How does an antibody grip a surface where acids, bases and histidines lie among exposed hydrophobic side chains? Covering a polar group costs it its water, so the binder must offer a suitable partner while also fitting the nonpolar spots nearby. That is the problem posed by this site on an HTH arsR-type domain-containing protein from Alphaproteobacteria. Nothing here has been tested at the bench: the structures and all effects on binding are computed predictions.

Target sequence: MGCRPSMGSSMQPITPLWEAAEATSVKLRAYAQRQRLMILINLLHGELSVHQLDDATHIGQPALSQQLAMLRSAQLVDSRREAKHVIYSLANDEVRNCVKQIETMFFTA

Starting antibody Fv: VH: EVQLLESGGGLVQPGGSLRLSCAASGLTFSKYMTTWVRQAPGKGLEWVSGISSRRGDTYYADSVKGRFTISRDNSKNTLYLQMNSLRAEDTAVYYCAKSLYASSPFDYWGQGTLVTVSS VL: DIQMTQSPSSLSASVGDRVTITCRSSQGGSNSLAWYQQKPEKAPQSLIYAGDILQSGVPSRFSGSGSGTDFTLTISNLQPEDFATYYCQQSKNGLRTFGGGTKVEIK

Predicted complex (target, then binder):
């Protein structure tokens, strides 16, 4: 269940293995960057505003906004406005399980 | 080995002031969200105040806002809580603690220092 | 600030029992919900974070569940070392709120 790609609502078994592997690879590359991993691990532990993410990850602007845009485009995070703040969270349970597995397997802290 | 050691507790009259200190060894406070949590005798845990890792943004429970000030001296690796206008309901053991990530649970705690506010 | 209502305030159980503790938040934000165990005269220890993820070294008889505003800690096959006070905690907007606690006593 963990880091499985979404195959959508169409008939997925007709997709050749090569095409499924390519789609999976693209999604995995969205996770596999130092700054994006730092953002995702923080969001596993709770939703955060952009300001709080900057504090926690030490990424700085404009890089933080660029990485958040990449994560949002890859459907790994969602955002919402709450009062004056934009709050980020992991997009869904599939993403949450993937980030949880990454933390468990590779992060020692 | 990570150790957090609180000091500065004691007996104070209502309206008085105290400053608590928490010295850390084995970790660098500025890398983590750090916090004060208190527990009145025989009662539950109450989060009091926190300070963010890099930027040093401060957060306060409503019960202490305006009376308590959290601060951090990175050169001394020490967290402080300045407590002013103390009330009897501030009587508690005060713990310093830190979390690994901004919203994660507190994974290291000190042993606590007792503050008693009474006439 | 967020209000956290934890129940029951205490319960008595026997070794081997399954016990359930609940925590209700006045606001959503469930992915930051944590559970702590505290023994007398000791600082609390984290058991569960992010609602349902066990801290390293925590026995699998502990489990967390829930979403939205309602959360549950379950201890299956209660052991002598599990008699303690349990607290939930939620983090939102830089603020933390603990529940009132549940004392689990041996019967």

Residues are numbered sequentially along each chain. At the start, the heavy-chain loop CDR-H2 meets target His51, Asp54, Asp55 and His58, while CDR-H3 lies around target His45. The light chain reaches target Leu44, Arg96, Lys100 and Glu103, among others.

Does the candidate with heavy-chain S52A and light-chain N93Q hold on to the target more tightly? Seemingly not; its predicted grip loosens. Alanine lacks the hydroxyl through which heavy-chain Ser52 hydrogen-bonds to target Asp55. Light-chain Gln93 reaches further than asparagine, bonding to target Gln52 and Glu82 and resting against Ile87. The lost bond may outweigh these gains, but neither substitution is tested alone.

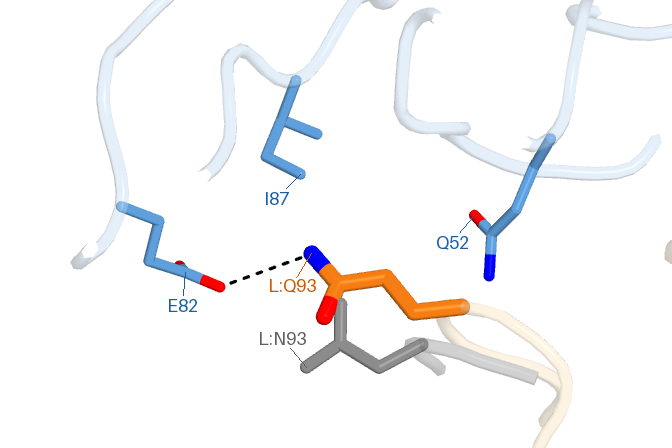
Light-chain N93Q, with the old side chain in gray, the new one in orange, and target Gln52, Glu82 and Ile87 in blue. Dashes in these pictures mark polar contacts in a single prediction; only those that persist from model to model count as bonds in the text.

What is the expected binding outcome of heavy-chain G56P with light-chain Y49H? Probably much weaker binding than the starting design. Light-chain Tyr49 normally lies against target His45 and hydrogen-bonds to Glu103, while heavy-chain Gly56 only grazes target Asp55. The candidate cannot be placed reliably on the target, so its contacts are unknown. Histidine may fall short of the glutamate, or proline may distort CDR-H2.

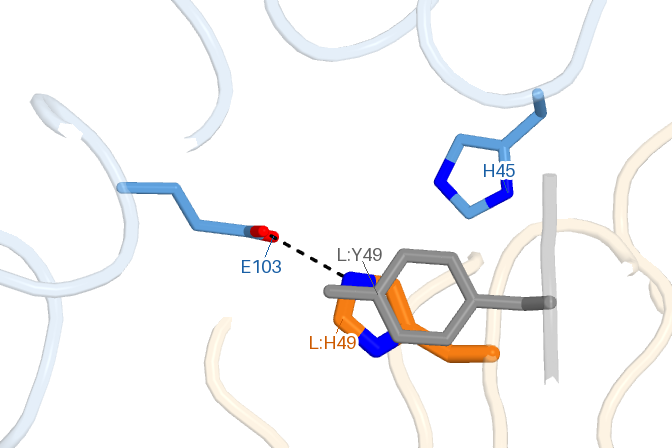
Light-chain Y49H beside target His45 and Glu103.

Would heavy-chain S103Q with light-chain G94L be considered an affinity-maturing change? Yes, it is predicted to mature affinity. Heavy-chain Ser103 touches target His45 and Gly46; the longer glutamine keeps His45, reaches Leu48 and hydrogen-bonds to the backbone of Glu47. Light-chain Leu94 covers target Gln52, which glycine scarcely meets. Elsewhere, light-chain Asn93 gains a bond to target Gln52 and heavy-chain Ser53 to target His58, though light-chain Lys92 loses a salt bridge to target Glu82.

The larger side chains plausibly fill spare room at the interface. Both are carried forward in what is now the best design so far.

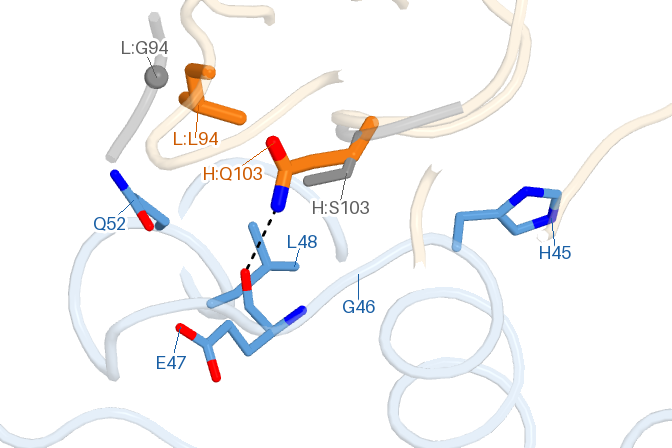
Heavy-chain S103Q and light-chain G94L with target His45, Gly46, Glu47, Leu48 and Gln52.

Does light-chain S30K reduce binding to the target? No, it increases predicted binding, and the substitution is kept. Light-chain Ser30 has no lasting contact, whereas lysine lies against target Arg96. Its neighbor, light-chain Asn31, now hydrogen-bonds to that arginine and touches target Leu44. Bringing positive charges together should cost something, but the added packing and bonding appear to repay it.

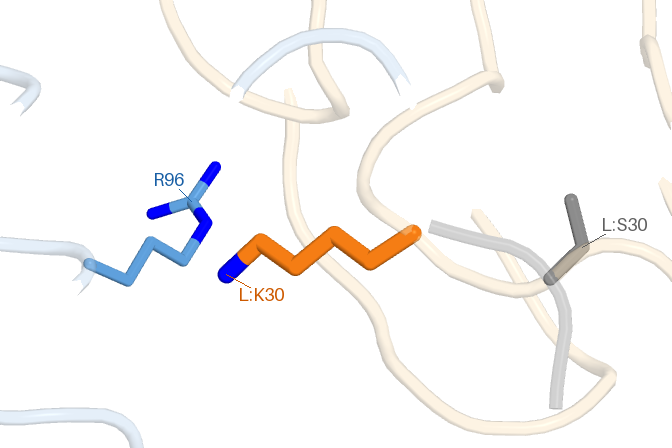
Light-chain S30K near target Arg96, with the earlier binder overlaid on the new pose.

Which verdict describes the predicted binding consequence of heavy-chain R54Q with heavy-chain S104K? Decline, and a steep one. In the best design so far, heavy-chain Arg54 forms a salt bridge with target Asp54 and lies along Asp55 and His58, while heavy-chain Ser104 sits against target His45. No dependable structure emerges for the candidate. Glutamine gives up the charge and lysine adds bulk, so either could be responsible.

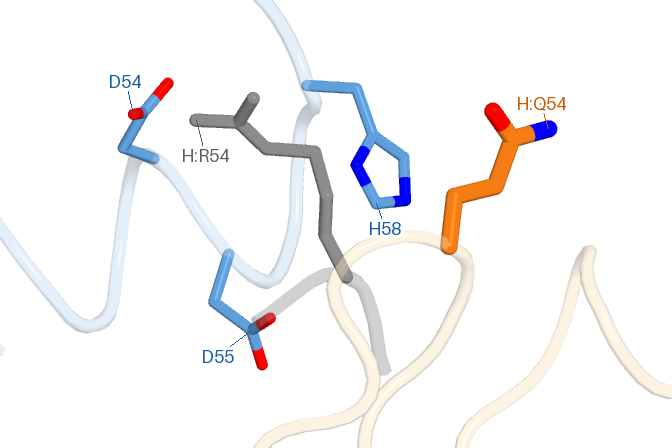
Heavy-chain R54Q with target Asp54, Asp55 and His58.

Does the heavy-chain Y59G candidate hold on to the target more tightly? Seemingly not; its modelled grip loosens greatly. Heavy-chain Tyr59 only brushes target Gln52, and the candidate's placement is uncertain, so contacts do not explain the loss. The ring may support the antibody's own loops in a way that flexible glycine cannot.

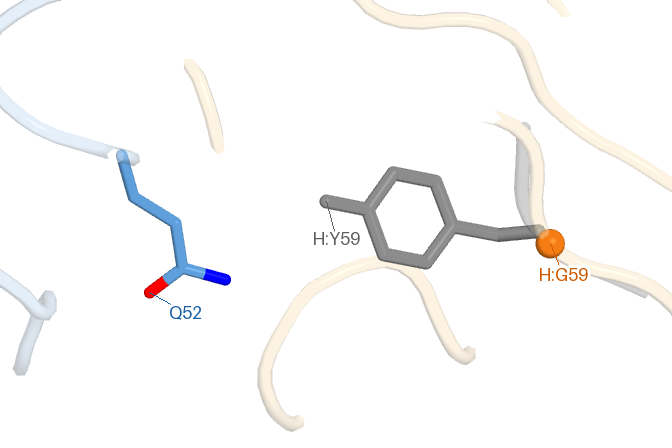
Heavy-chain Y59G near target Gln52.

What is the expected binding outcome of heavy-chain S53G with heavy-chain G56D? Probably sharply diminished binding. Heavy-chain Ser53 hydrogen-bonds to target Asp55 and His58, and glycine preserves only the bond from its backbone to Asp55. The new heavy-chain Asp56 hardly meets target Asp55 but brings another negative charge into its vicinity. Light-chain Asn93 also loses its bond to target Gln52. A thinner hydrogen-bond network and charge repulsion are both plausible causes.

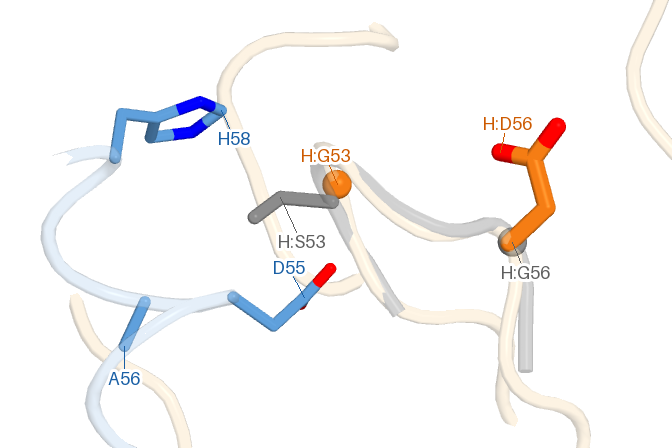
Heavy-chain S53G and G56D with target Asp55, Ala56 and His58.

Would light-chain N31M with light-chain S32H count as affinity maturation? No, it severely erodes predicted affinity. Light-chain Asn31 touches target Leu44 and hydrogen-bonds to Arg96, a job for which methionine is poorly equipped. Light-chain Ser32 skims target His45 and Gly46, where histidine might fit awkwardly. These remain guesses, because the candidate has no trustworthy bound arrangement.

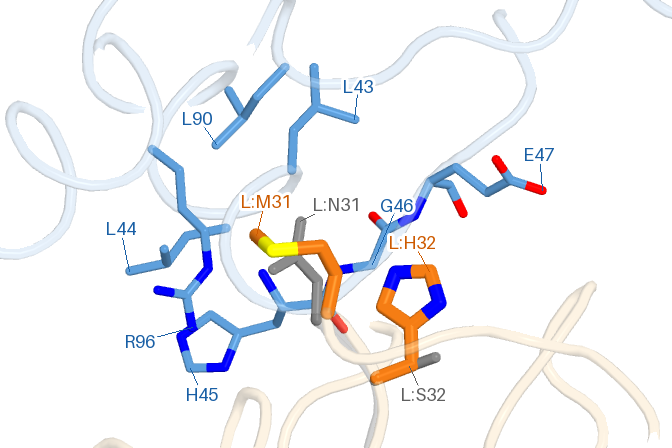
Light-chain N31M and S32H overlaid on the earlier pose, near target Leu44, His45, Gly46 and Arg96.

Does heavy-chain S52K with light-chain K92D reduce binding? Yes, it is computed to reduce it greatly. In this comparison, light-chain Lys92 starts out near target Arg80 and paired with Glu82, so aspartate would reverse both charge relationships. Lysine at heavy-chain position 52 might seem a good partner for target Asp55, but it may be too long for the space where serine makes its hydrogen bond. The modelled complex is too uncertain to settle either point.

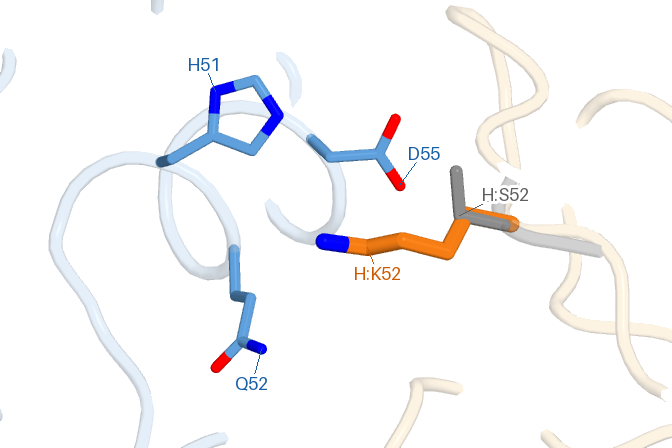
Heavy-chain S52K overlaid on the earlier pose, with target His51, Gln52 and Asp55.

What is the predicted binding consequence of light-chain L94I? Decline. Both side chains rest against target Gln52, so the contacts offer no explanation. Isoleucine has the same atoms as leucine but branches closer to the backbone, which may suit the shape of this loop less well. Leucine stays.

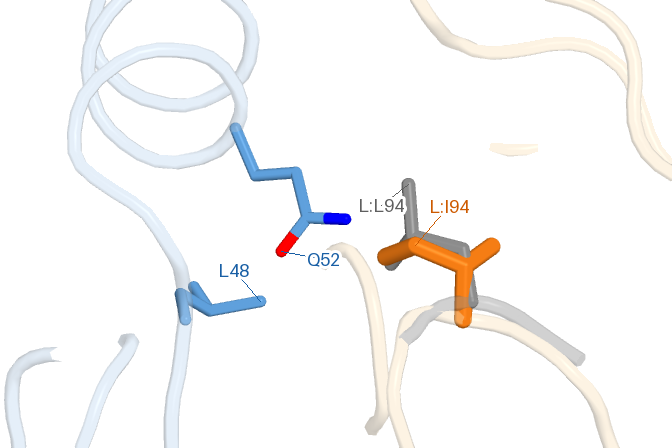
Light-chain L94I with target Leu48 and Gln52.

Does the candidate with heavy-chain Y59H and light-chain S32L hold the target more tightly? Seemingly not; its predicted hold is far looser. Heavy-chain His59 loses tyrosine's faint contact with target Gln52, while light-chain Leu32 gains a backbone-to-backbone hydrogen bond with target His45. Other contacts shift too: heavy-chain Arg55 gains a salt bridge to target Asp55, and CDR-H3 adds contacts with target His45 and Ala56, but heavy-chain Ser53 and Arg54 each lose hydrogen bonding to target Asp55. This rearrangement fits a supporting role for heavy-chain Tyr59, although the leucine may contribute.

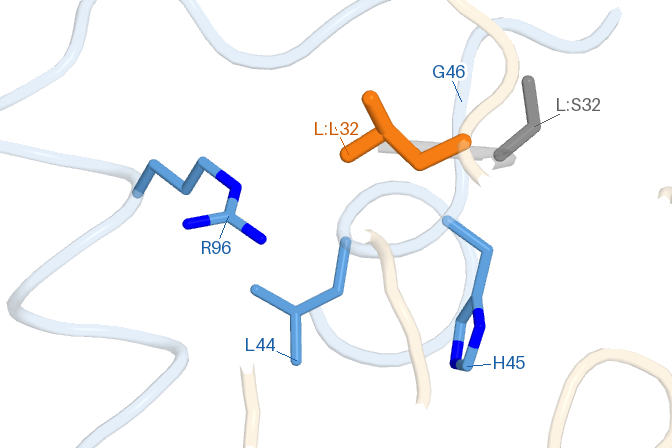
Light-chain S32L with target Leu44, His45, Gly46 and Arg96.

What binding outcome is expected from heavy-chain R54K with light-chain Y49I? Probably a large loss. Heavy-chain Lys54 keeps arginine's contacts with target Asp55 and His58 but, despite its positive charge, misses the salt bridge to Asp54. Light-chain Ile49 still touches target His45 but gives up both packing and hydrogen bonding with Glu103. Each substitution takes a partner away from a target carboxylate, which likely matters more than the packing that survives.

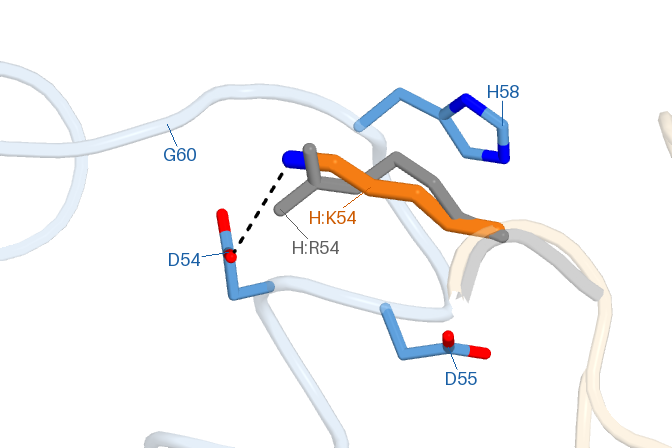
Heavy-chain R54K with target Asp54, Asp55, His58 and Gly60.

Would heavy-chain R54Y with light-chain I53K be an affinity-maturing change? No, computed affinity erodes badly. Tyrosine cannot reproduce the salt bridge from heavy-chain Arg54 to target Asp54. Light-chain Ile53 nestles against target Leu44 and Lys100, so lysine there would put a charge beside both a hydrophobic residue and another positive one. Either mismatch could hurt, though the candidate yields no reliable geometry to inspect.

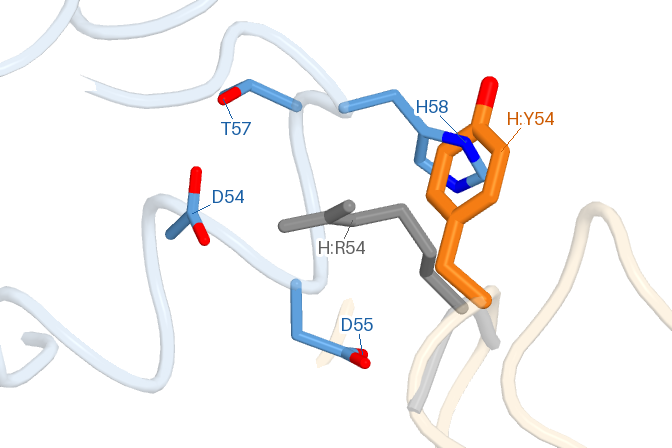
Heavy-chain R54Y overlaid on the earlier pose, with target Asp54, Asp55, Thr57 and His58.

Does heavy-chain S30N with heavy-chain R55Y reduce binding to the target? No, predicted binding increases. Heavy-chain Tyr55 trades arginine's salt bridge with target Asp54 for a hydrogen bond, while keeping the packing against His51, Asp54 and Asp55 and the backbone bond to Asp55. Heavy-chain Asn30 bonds through its backbone to target His58, which serine only grazes. Heavy-chain Ser53, meanwhile, loses part of its bonding to target Asp55.

A rigid ring with a polar tip may serve this patch well, but the gain cannot be assigned to either substitution alone. Both join the best design so far.

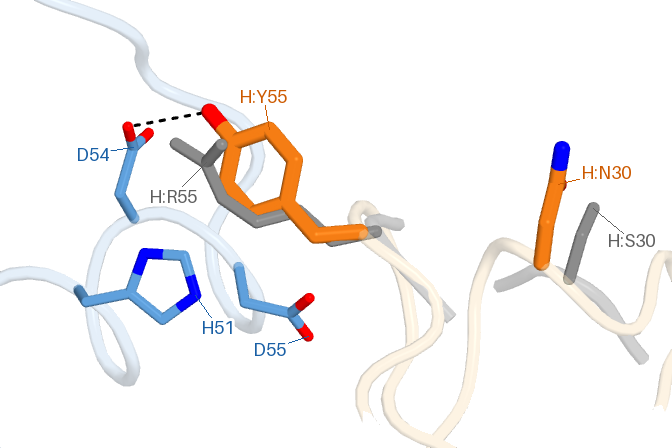
Heavy-chain R55Y and S30N, shown with target His51, Asp54 and Asp55.

Which word sums up the predicted effect on binding of heavy-chain S104M with light-chain I53T? Decline, by a wide margin. Heavy-chain Met104 touches target His45 just as serine does. Light-chain Thr53, smaller and more polar than isoleucine, keeps target Lys100 but loses Leu44, and heavy-chain Ala102 comes away from target Leu48. Poorer coverage of these leucines is a reasonable explanation.

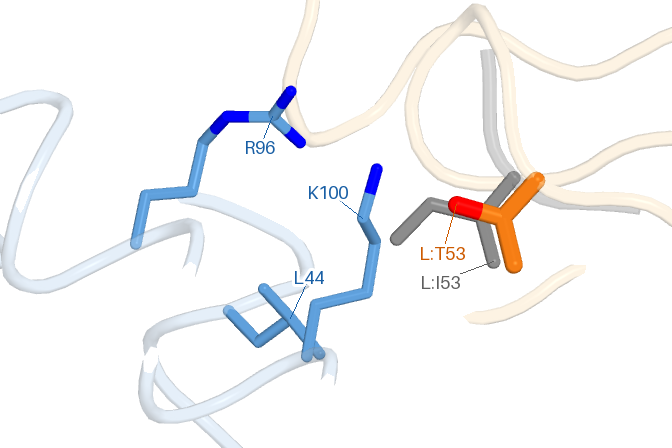
Light-chain I53T with target Leu44, Arg96 and Lys100.

Does the light-chain D52E candidate hold on to the target more tightly? Seemingly not; its predicted grip stays similar. Light-chain Asp52 forms a salt bridge with target Arg96, and the longer glutamate reaches Lys100 as well. The added attraction may be offset by the cost of ordering and desolvating flexible charged side chains. Aspartate is retained.

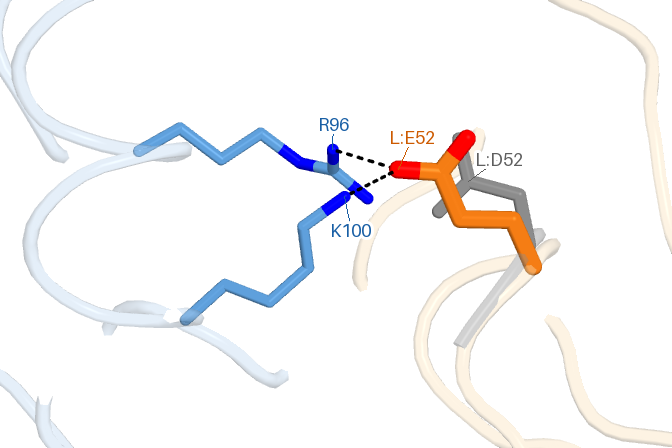
Light-chain D52E with target Arg96 and Lys100.

What is the expected binding outcome of heavy-chain Y55V with heavy-chain P105R? Probably greatly diminished binding. Heavy-chain Val55 keeps its contacts with target His51 and Asp55 but, being short and without a hydroxyl, no longer engages Asp54. Heavy-chain Arg105, like the proline it replaces, is only in glancing contact with target His45. The cause could be the lost aspartate contact, a CDR-H3 loop deprived of proline's stiffness, or both.

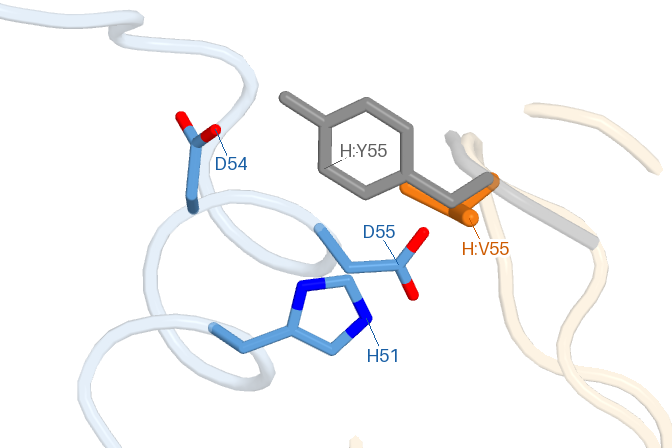
Heavy-chain Y55V with target His51, Asp54 and Asp55.

The best design overall carries heavy-chain S30N, R55Y and S103Q together with light-chain S30K and G94L. It is predicted to bind far better than the starting antibody, and its interface is modelled with confidence.

Final design: VH: EVQLLESGGGLVQPGGSLRLSCAASGLTFNKYMTTWVRQAPGKGLEWVSGISSRYGDTYYADSVKGRFTISRDNSKNTLYLQMNSLRAEDTAVYYCAKSLYAQSPFDYWGQGTLVTVSS VL: DIQMTQSPSSLSASVGDRVTITCRSSQGGKNSLAWYQQKPEKAPQSLIYAGDILQSGVPSRFSGSGSGTDFTLTISNLQPEDFATYYCQQSKNLLRTFGGGTKVEIK

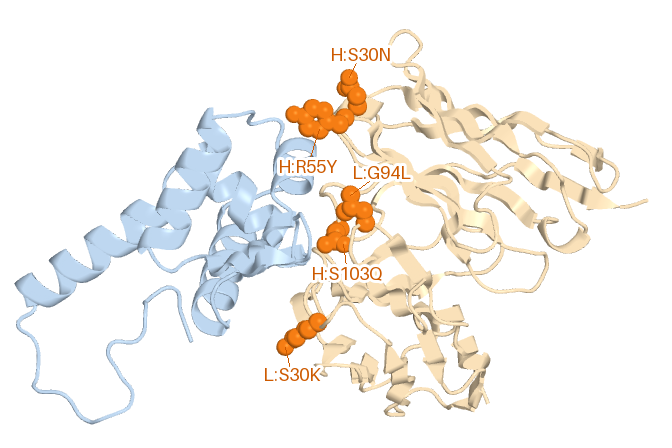
The whole final complex, with the target in pale blue, the binder in pale orange, and side chains that differ from the start as orange spheres.

What, then, does this target want from a binder? Around target His51, Asp54, Asp55 and His58, the predictions favor well-placed polar partners on the heavy chain: small hydroxyl side chains at Ser52 and Ser53, a salt bridge from Arg54, and a side chain long and polar enough to engage target Asp54 at position 55. Tyrosine there fares best, in company with heavy-chain Asn30. Heavy-chain Tyr59 is worth keeping despite its slight contact.

Around target His45, Leu48 and Gln52, the predictions favor close packing, supplied by heavy-chain Tyr101, Ala102 and Ser104 and by the jointly introduced heavy-chain Gln103 and light-chain Leu94. Elsewhere on the light chain, they favor Tyr49 as an aromatic hydrogen-bond donor to target Glu103, hydrophobic Ile53 over target Leu44, and Lys30, Asn31 and either acidic residue at position 52 around target Arg96.

The predictions argue against removing partners from the target's carboxylates, uncovering its leucines, or replacing the glycine and proline that may shape the heavy-chain loops, although these lessons rest on paired substitutions. They also caution against judging a substitution by its apparent chemistry alone: isoleucine in place of leucine can weaken predicted binding, an added salt bridge can leave it unchanged, and a lysine beside an arginine can strengthen it.